Side-chain requirements for a minibinder against a willow glycosyltransferase

A binder at this site had to cover greasy helix and strand surfaces while accommodating the lysines, arginines and acidic residues around them. Covering a surface displaces water, so any polar group buried along the way needs a new partner. The target was a glycosyltransferase sequence from Salix, possibly a single domain, and the binder was a 70-residue miniprotein. All structures and binding effects described here were computed, and none was measured.

Target sequence: MKKAELLFIPTPGISHLVSTVEVAKLLVDRDERLSITFLIMKINFDPKVDRFIDSVSTACNRIRFIHLSKYEPDPNQPNNFFVSLIESQKPSVKEEVSRLVSRSESSPGLPTLAGFVLDKFCTSMIDVANELRIYFSWSRK

Starting binder: SLSSIRKNPLVVPFPNEEGLTDDDRELLAELYEMAKNAAESGEGGEMTKEQLERFLEIILRQIEHFLENQ

In the starting model, the binder's short strand paired with the target backbone at L118. Its second helix lay against target K120, F121, T123 and I126, and its third ran from target L26, L27 and R30 towards A4 and T112. Each candidate carried one mutation and was compared with the reference, the best design up to that point.

The first candidate, P13Y, was predicted to boost binding. The proline, in the binder's strand, had rested against target F116, L118, I126 and A129. Tyrosine kept F116 and A129, formed a backbone hydrogen bond with F116, lay against R133 and hydrogen bonded to N130 and R133. Proline lacks the amide hydrogen used in strand pairing, so the gain plausibly reflected both a freed backbone and a ring with a polar tip. Elsewhere, binder L10 reached target T20, while binder N8 and P15 lost target S19 and W138, respectively. This candidate became the reference.

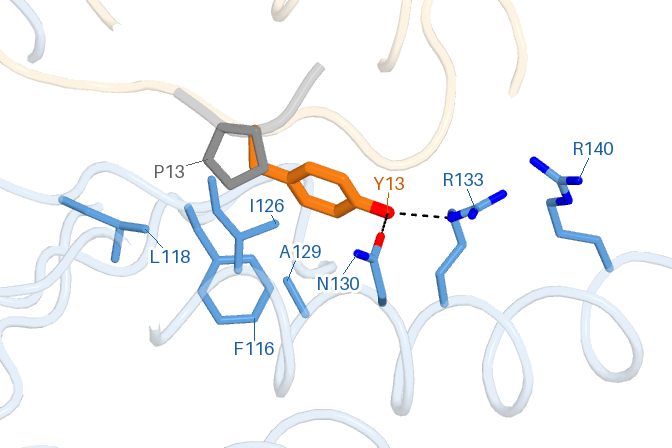
P13Y near target F116, N130 and R133, with the old side chain in gray, the new one in orange and target residues in blue. Dashes in these pictures mark polar contacts in a single prediction; the text counts only contacts that most of the models share.

P15V was predicted to be beneficial. In the reference, this proline just beyond the strand had leaned on target R133. Valine settled against target L113, A114 and W138, paired its backbone with that of A114 and made a backbone hydrogen bond to R133. Binder V12 also gained contact with target V117, and the backbone of binder F14 bonded to R133. Replacing proline with a residue that favors extended conformations probably lengthened the pairing between the chains. P13Y/P15V became the reference.

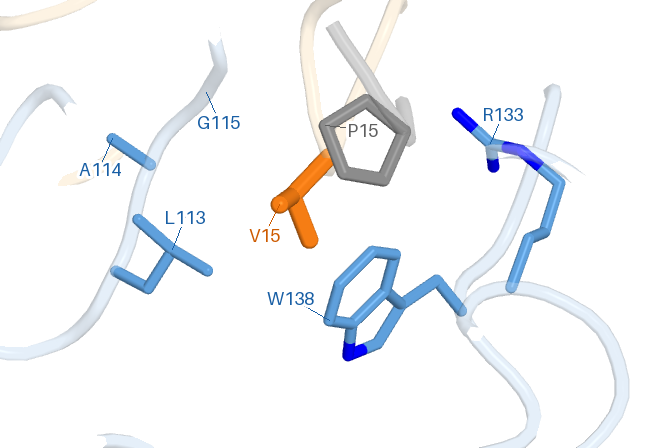
P15V with target L113, A114, R133 and W138.

A38Q was predicted to be neutral. On the second helix, alanine had only grazed target K120, whereas glutamine lay along it and formed a hydrogen bond; binder V11 also gained target T123. A bond to a flexible lysine may offer little over the water it replaces. The mutation was not kept.

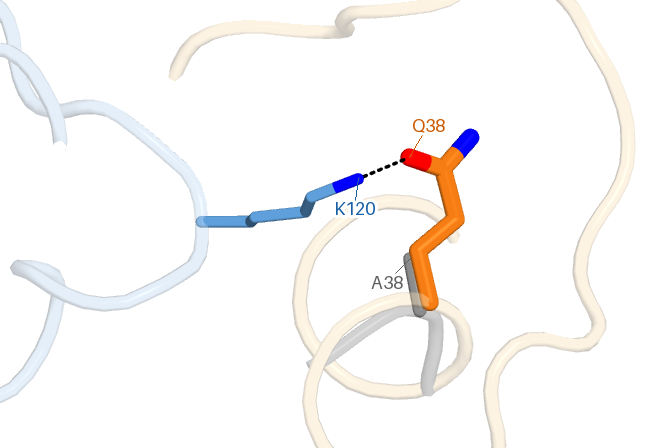
A38Q beside target K120.

For K36R, the prediction was essentially unchanged binding. This second-helix lysine had scarcely reached target T123, and arginine found no lasting partner. One cation had replaced another at the margin of the interface, and the reference stood.

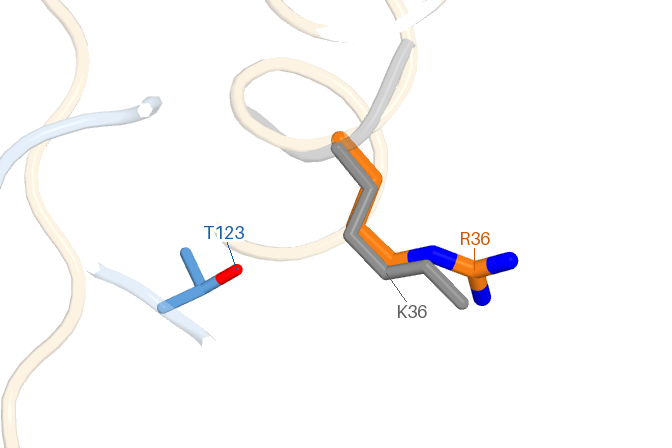
K36R and target T123.

E64Q was predicted to leave binding much as it was. This third-helix glutamate had formed a salt bridge with target R33 in the starting model, but in the reference it only brushed that arginine, as did glutamine. Its charge apparently contributed little, and the mutation was set aside.

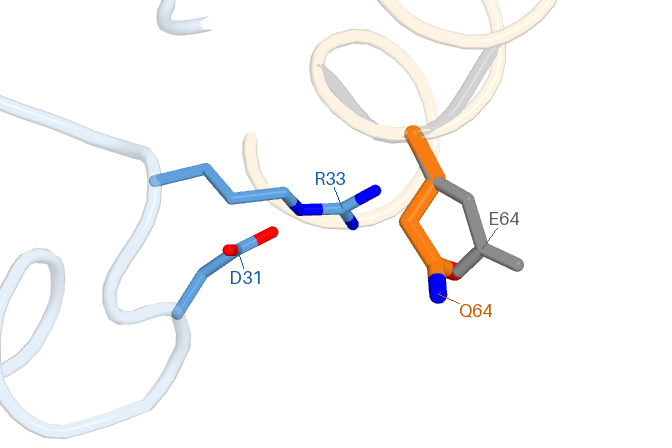
E64Q with target D31 and R33.

The charge reversal E18R had a neutral predicted effect and was not adopted. In the loop after the binder's strand, glutamate and arginine alike made only glancing contact with target K141, probably too remote for either attraction or repulsion to matter.

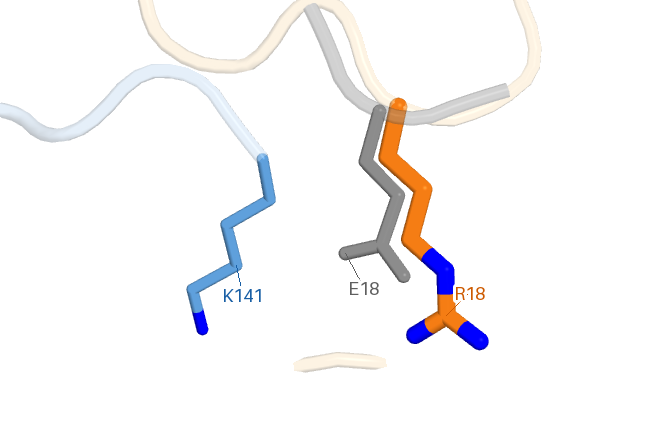
E18R and target K141.

F66V was predicted neither to boost nor to diminish binding. Near the end of the third helix, phenylalanine had covered target A4, T112, L113 and A114. The smaller valine retained only T112 and A114, and binder V12 lost target V117. The ring's extra reach seemed dispensable, but valine offered no advantage and was not kept.

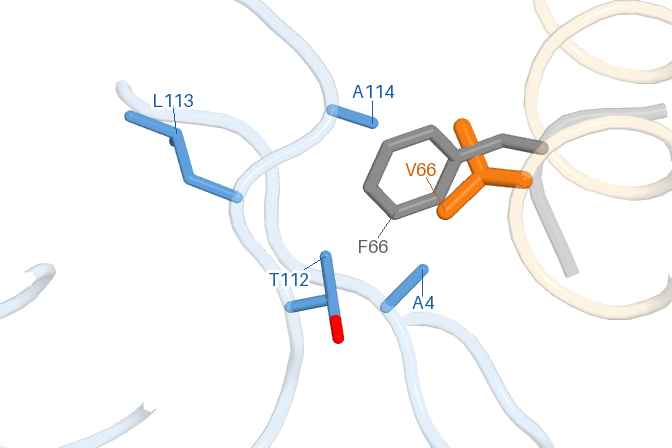
F66V among target A4, T112, L113 and A114.

With E64M, predicted binding stayed about level. Methionine, like the glutamate before it, hardly engaged target R33. A nonpolar chain apparently found nothing to cover here, and the reference was retained.

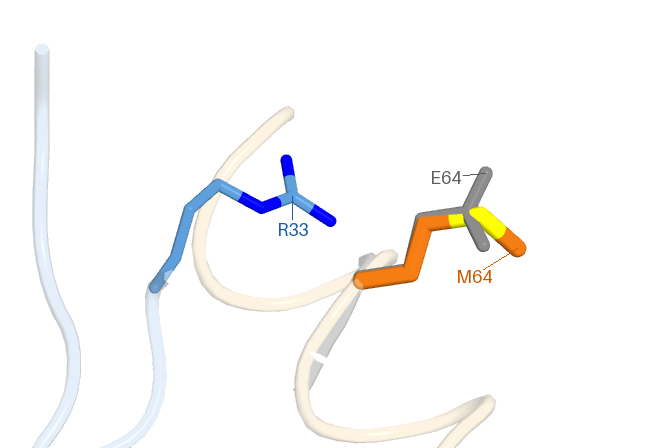
E64M beside target R33.

E53W was predicted to be neutral. The third-helix glutamate had formed a salt bridge with target R30, whereas tryptophan made no persistent contact, and binder L56 lost target L26. The ion pair may have been worth little because water solvates such charges well. Tryptophan was not carried forward.

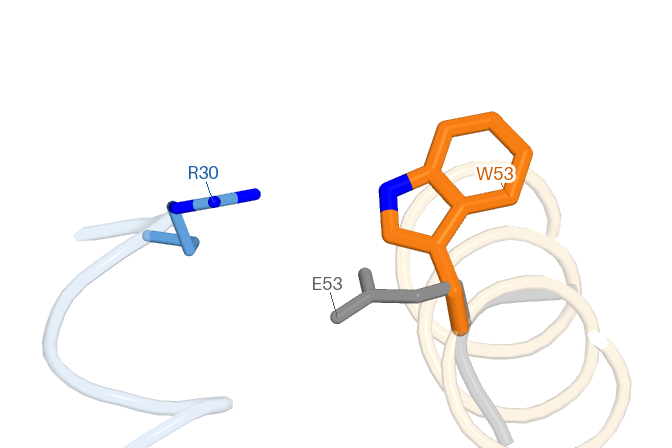
E53W and target R30.

I59R was predicted to diminish binding severely. Isoleucine, midway along the third helix, had sat against target L27, which arginine scarcely touched. The changes spread to the strand region, where binder L10 lost target D119, Y13 lost its packing against target F116, and F14 lost its backbone bond to target R133. New contacts of binder F14 with target L6 and A114, and of binder A38 with target K120, did not compensate. A long, charged chain was probably a poor fit for this hydrophobic setting, and the candidate was rejected.

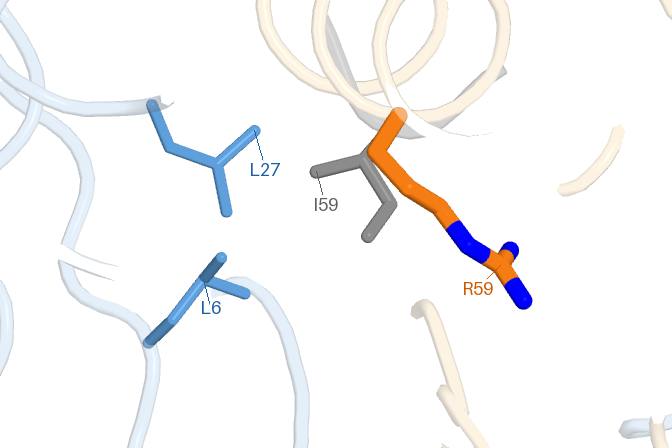
I59R near target L6 and L27.

The predicted effect of F66L was negligible. Like valine, leucine held target T112 and A114 while giving up A4 and L113. Binder V15 also lost its backbone bond to target R133, and binder I63 lost target L6. A smaller nonpolar residue again appeared sufficient, though phenylalanine remained in the reference.

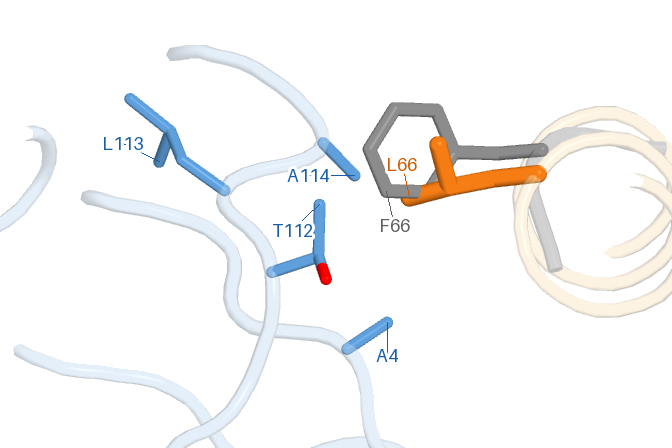
F66L among target A4, T112, L113 and A114.

L67E was predicted to make no appreciable difference. At the end of the third helix, leucine had contacted target K2, K3, A4 and R33. Glutamate kept the latter pair and formed a salt bridge with R33, but approached the like charge of target D31. Binder V12, L56 and I63 lost target V117, L26 and A4, respectively. The new attraction may have offset the repulsion and lost packing, and the reference was unchanged.

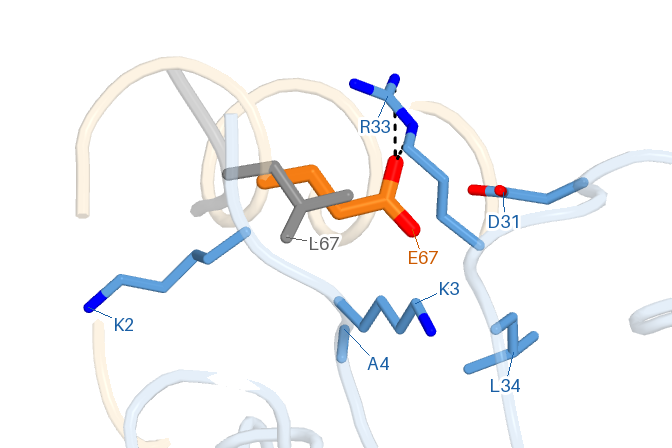
L67E with target K2, K3, A4, D31 and R33.

I59E was predicted to be deleterious. Glutamate still lay against target L27, as isoleucine had, but binder V12 lost target V117 and binder V15 lost its backbone bond to target R133. The penalty was smaller than for arginine. That both charges fared poorly suggested a cost of removing an ionic group from water beside a leucine, whatever its sign. Isoleucine was retained.

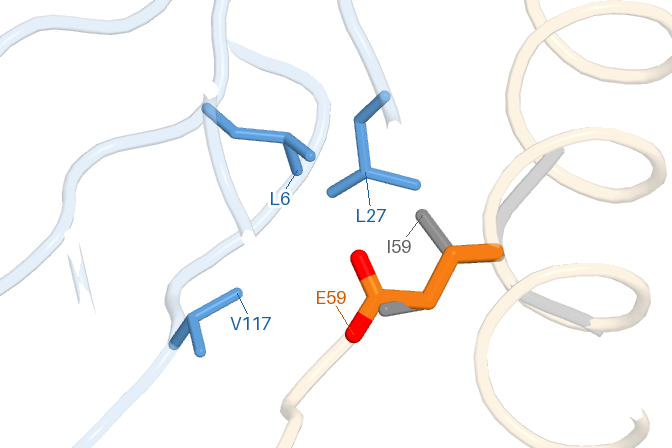
I59E near target L6, L27 and V117.

E64N was predicted to be neutral. Asparagine hydrogen bonded to target R33, which glutamate had only skimmed, but a bond at this probably exposed edge seemed to add little. It was not adopted.

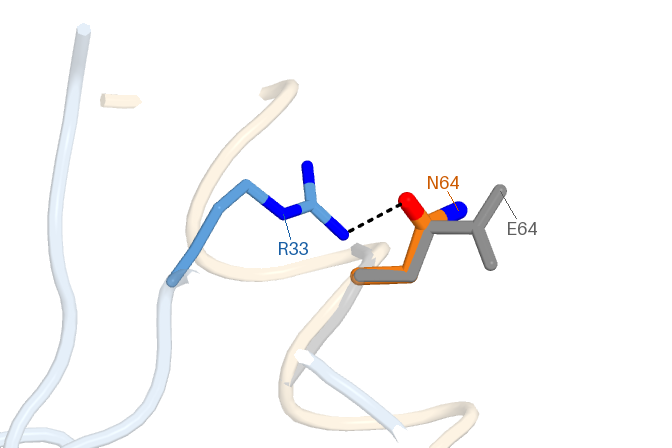
E64N beside target R33.

V12Y was predicted to diminish binding. Valine, in the binder's strand, had contacted target V117, and tyrosine added L6 and F116. However, binder L10, A39 and L56 lost target D119, K120 and L26, respectively. The bulky ring may have gained its local contacts by unseating other parts of the binder. The mutation was discarded.

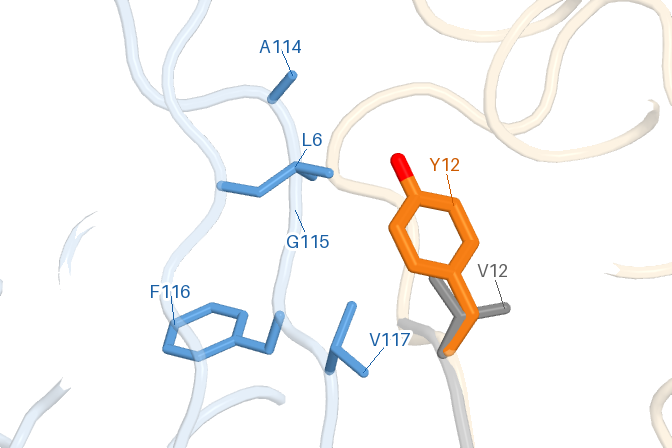
V12Y with target L6, F116 and V117.

E64R left predicted binding about the same and was not kept. Glutamate had been marginally in contact with target R33, and arginine only skirted D31 and R33. Like the other replacements here, it suggested a position indifferent to charge.

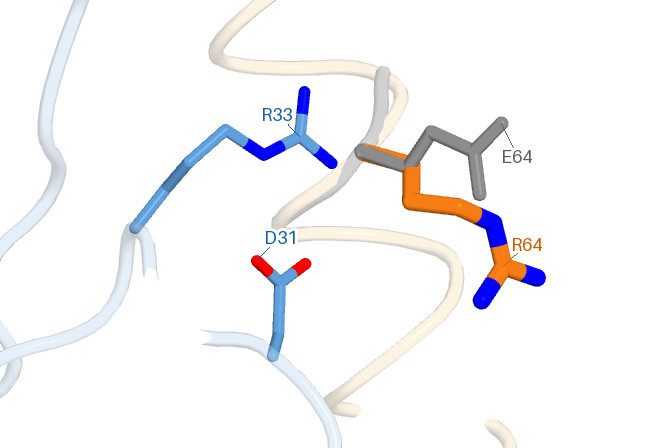
E64R with target D31 and R33.

The best design overall was therefore P13Y/P15V, which was predicted to bind far better than the starting design and had a confidently modelled interface.

Final binder: SLSSIRKNPLVVYFVNEEGLTDDDRELLAELYEMAKNAAESGEGGEMTKEQLERFLEIILRQIEHFLENQ

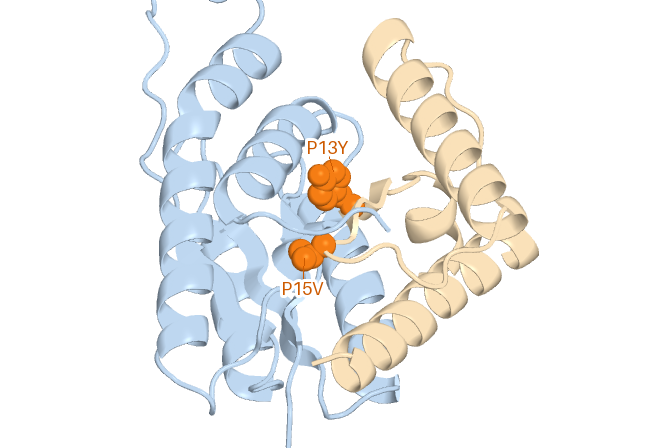
The final complex, with the target in pale blue, the binder in pale orange and the side chains that differ from the start as orange spheres.

The predictions favored a binder whose strand paired with the target backbone at L118, F116 and A114, through binder positions 11, 13 and 15. Tyrosine suited position 13, where it could reach target N130 and R133, and valine suited position 15, beside target L113 and W138. Compact valine was preferred to tyrosine at position 12, and nonpolar isoleucine to either charge at position 59, against target L27. Binder I5, L10, Y32, L56, L60 and I63 supplied further packing in the model, although their requirements were not tested.

Binder positions 18, 36, 38, 53, 64, 66 and 67 tolerated the replacements tried, and new side-chain hydrogen bonds or salt bridges among them brought no predicted gain. The features to avoid, on these predictions, were proline at positions 13 and 15, a bulky ring at position 12 and, above all, a charge at position 59.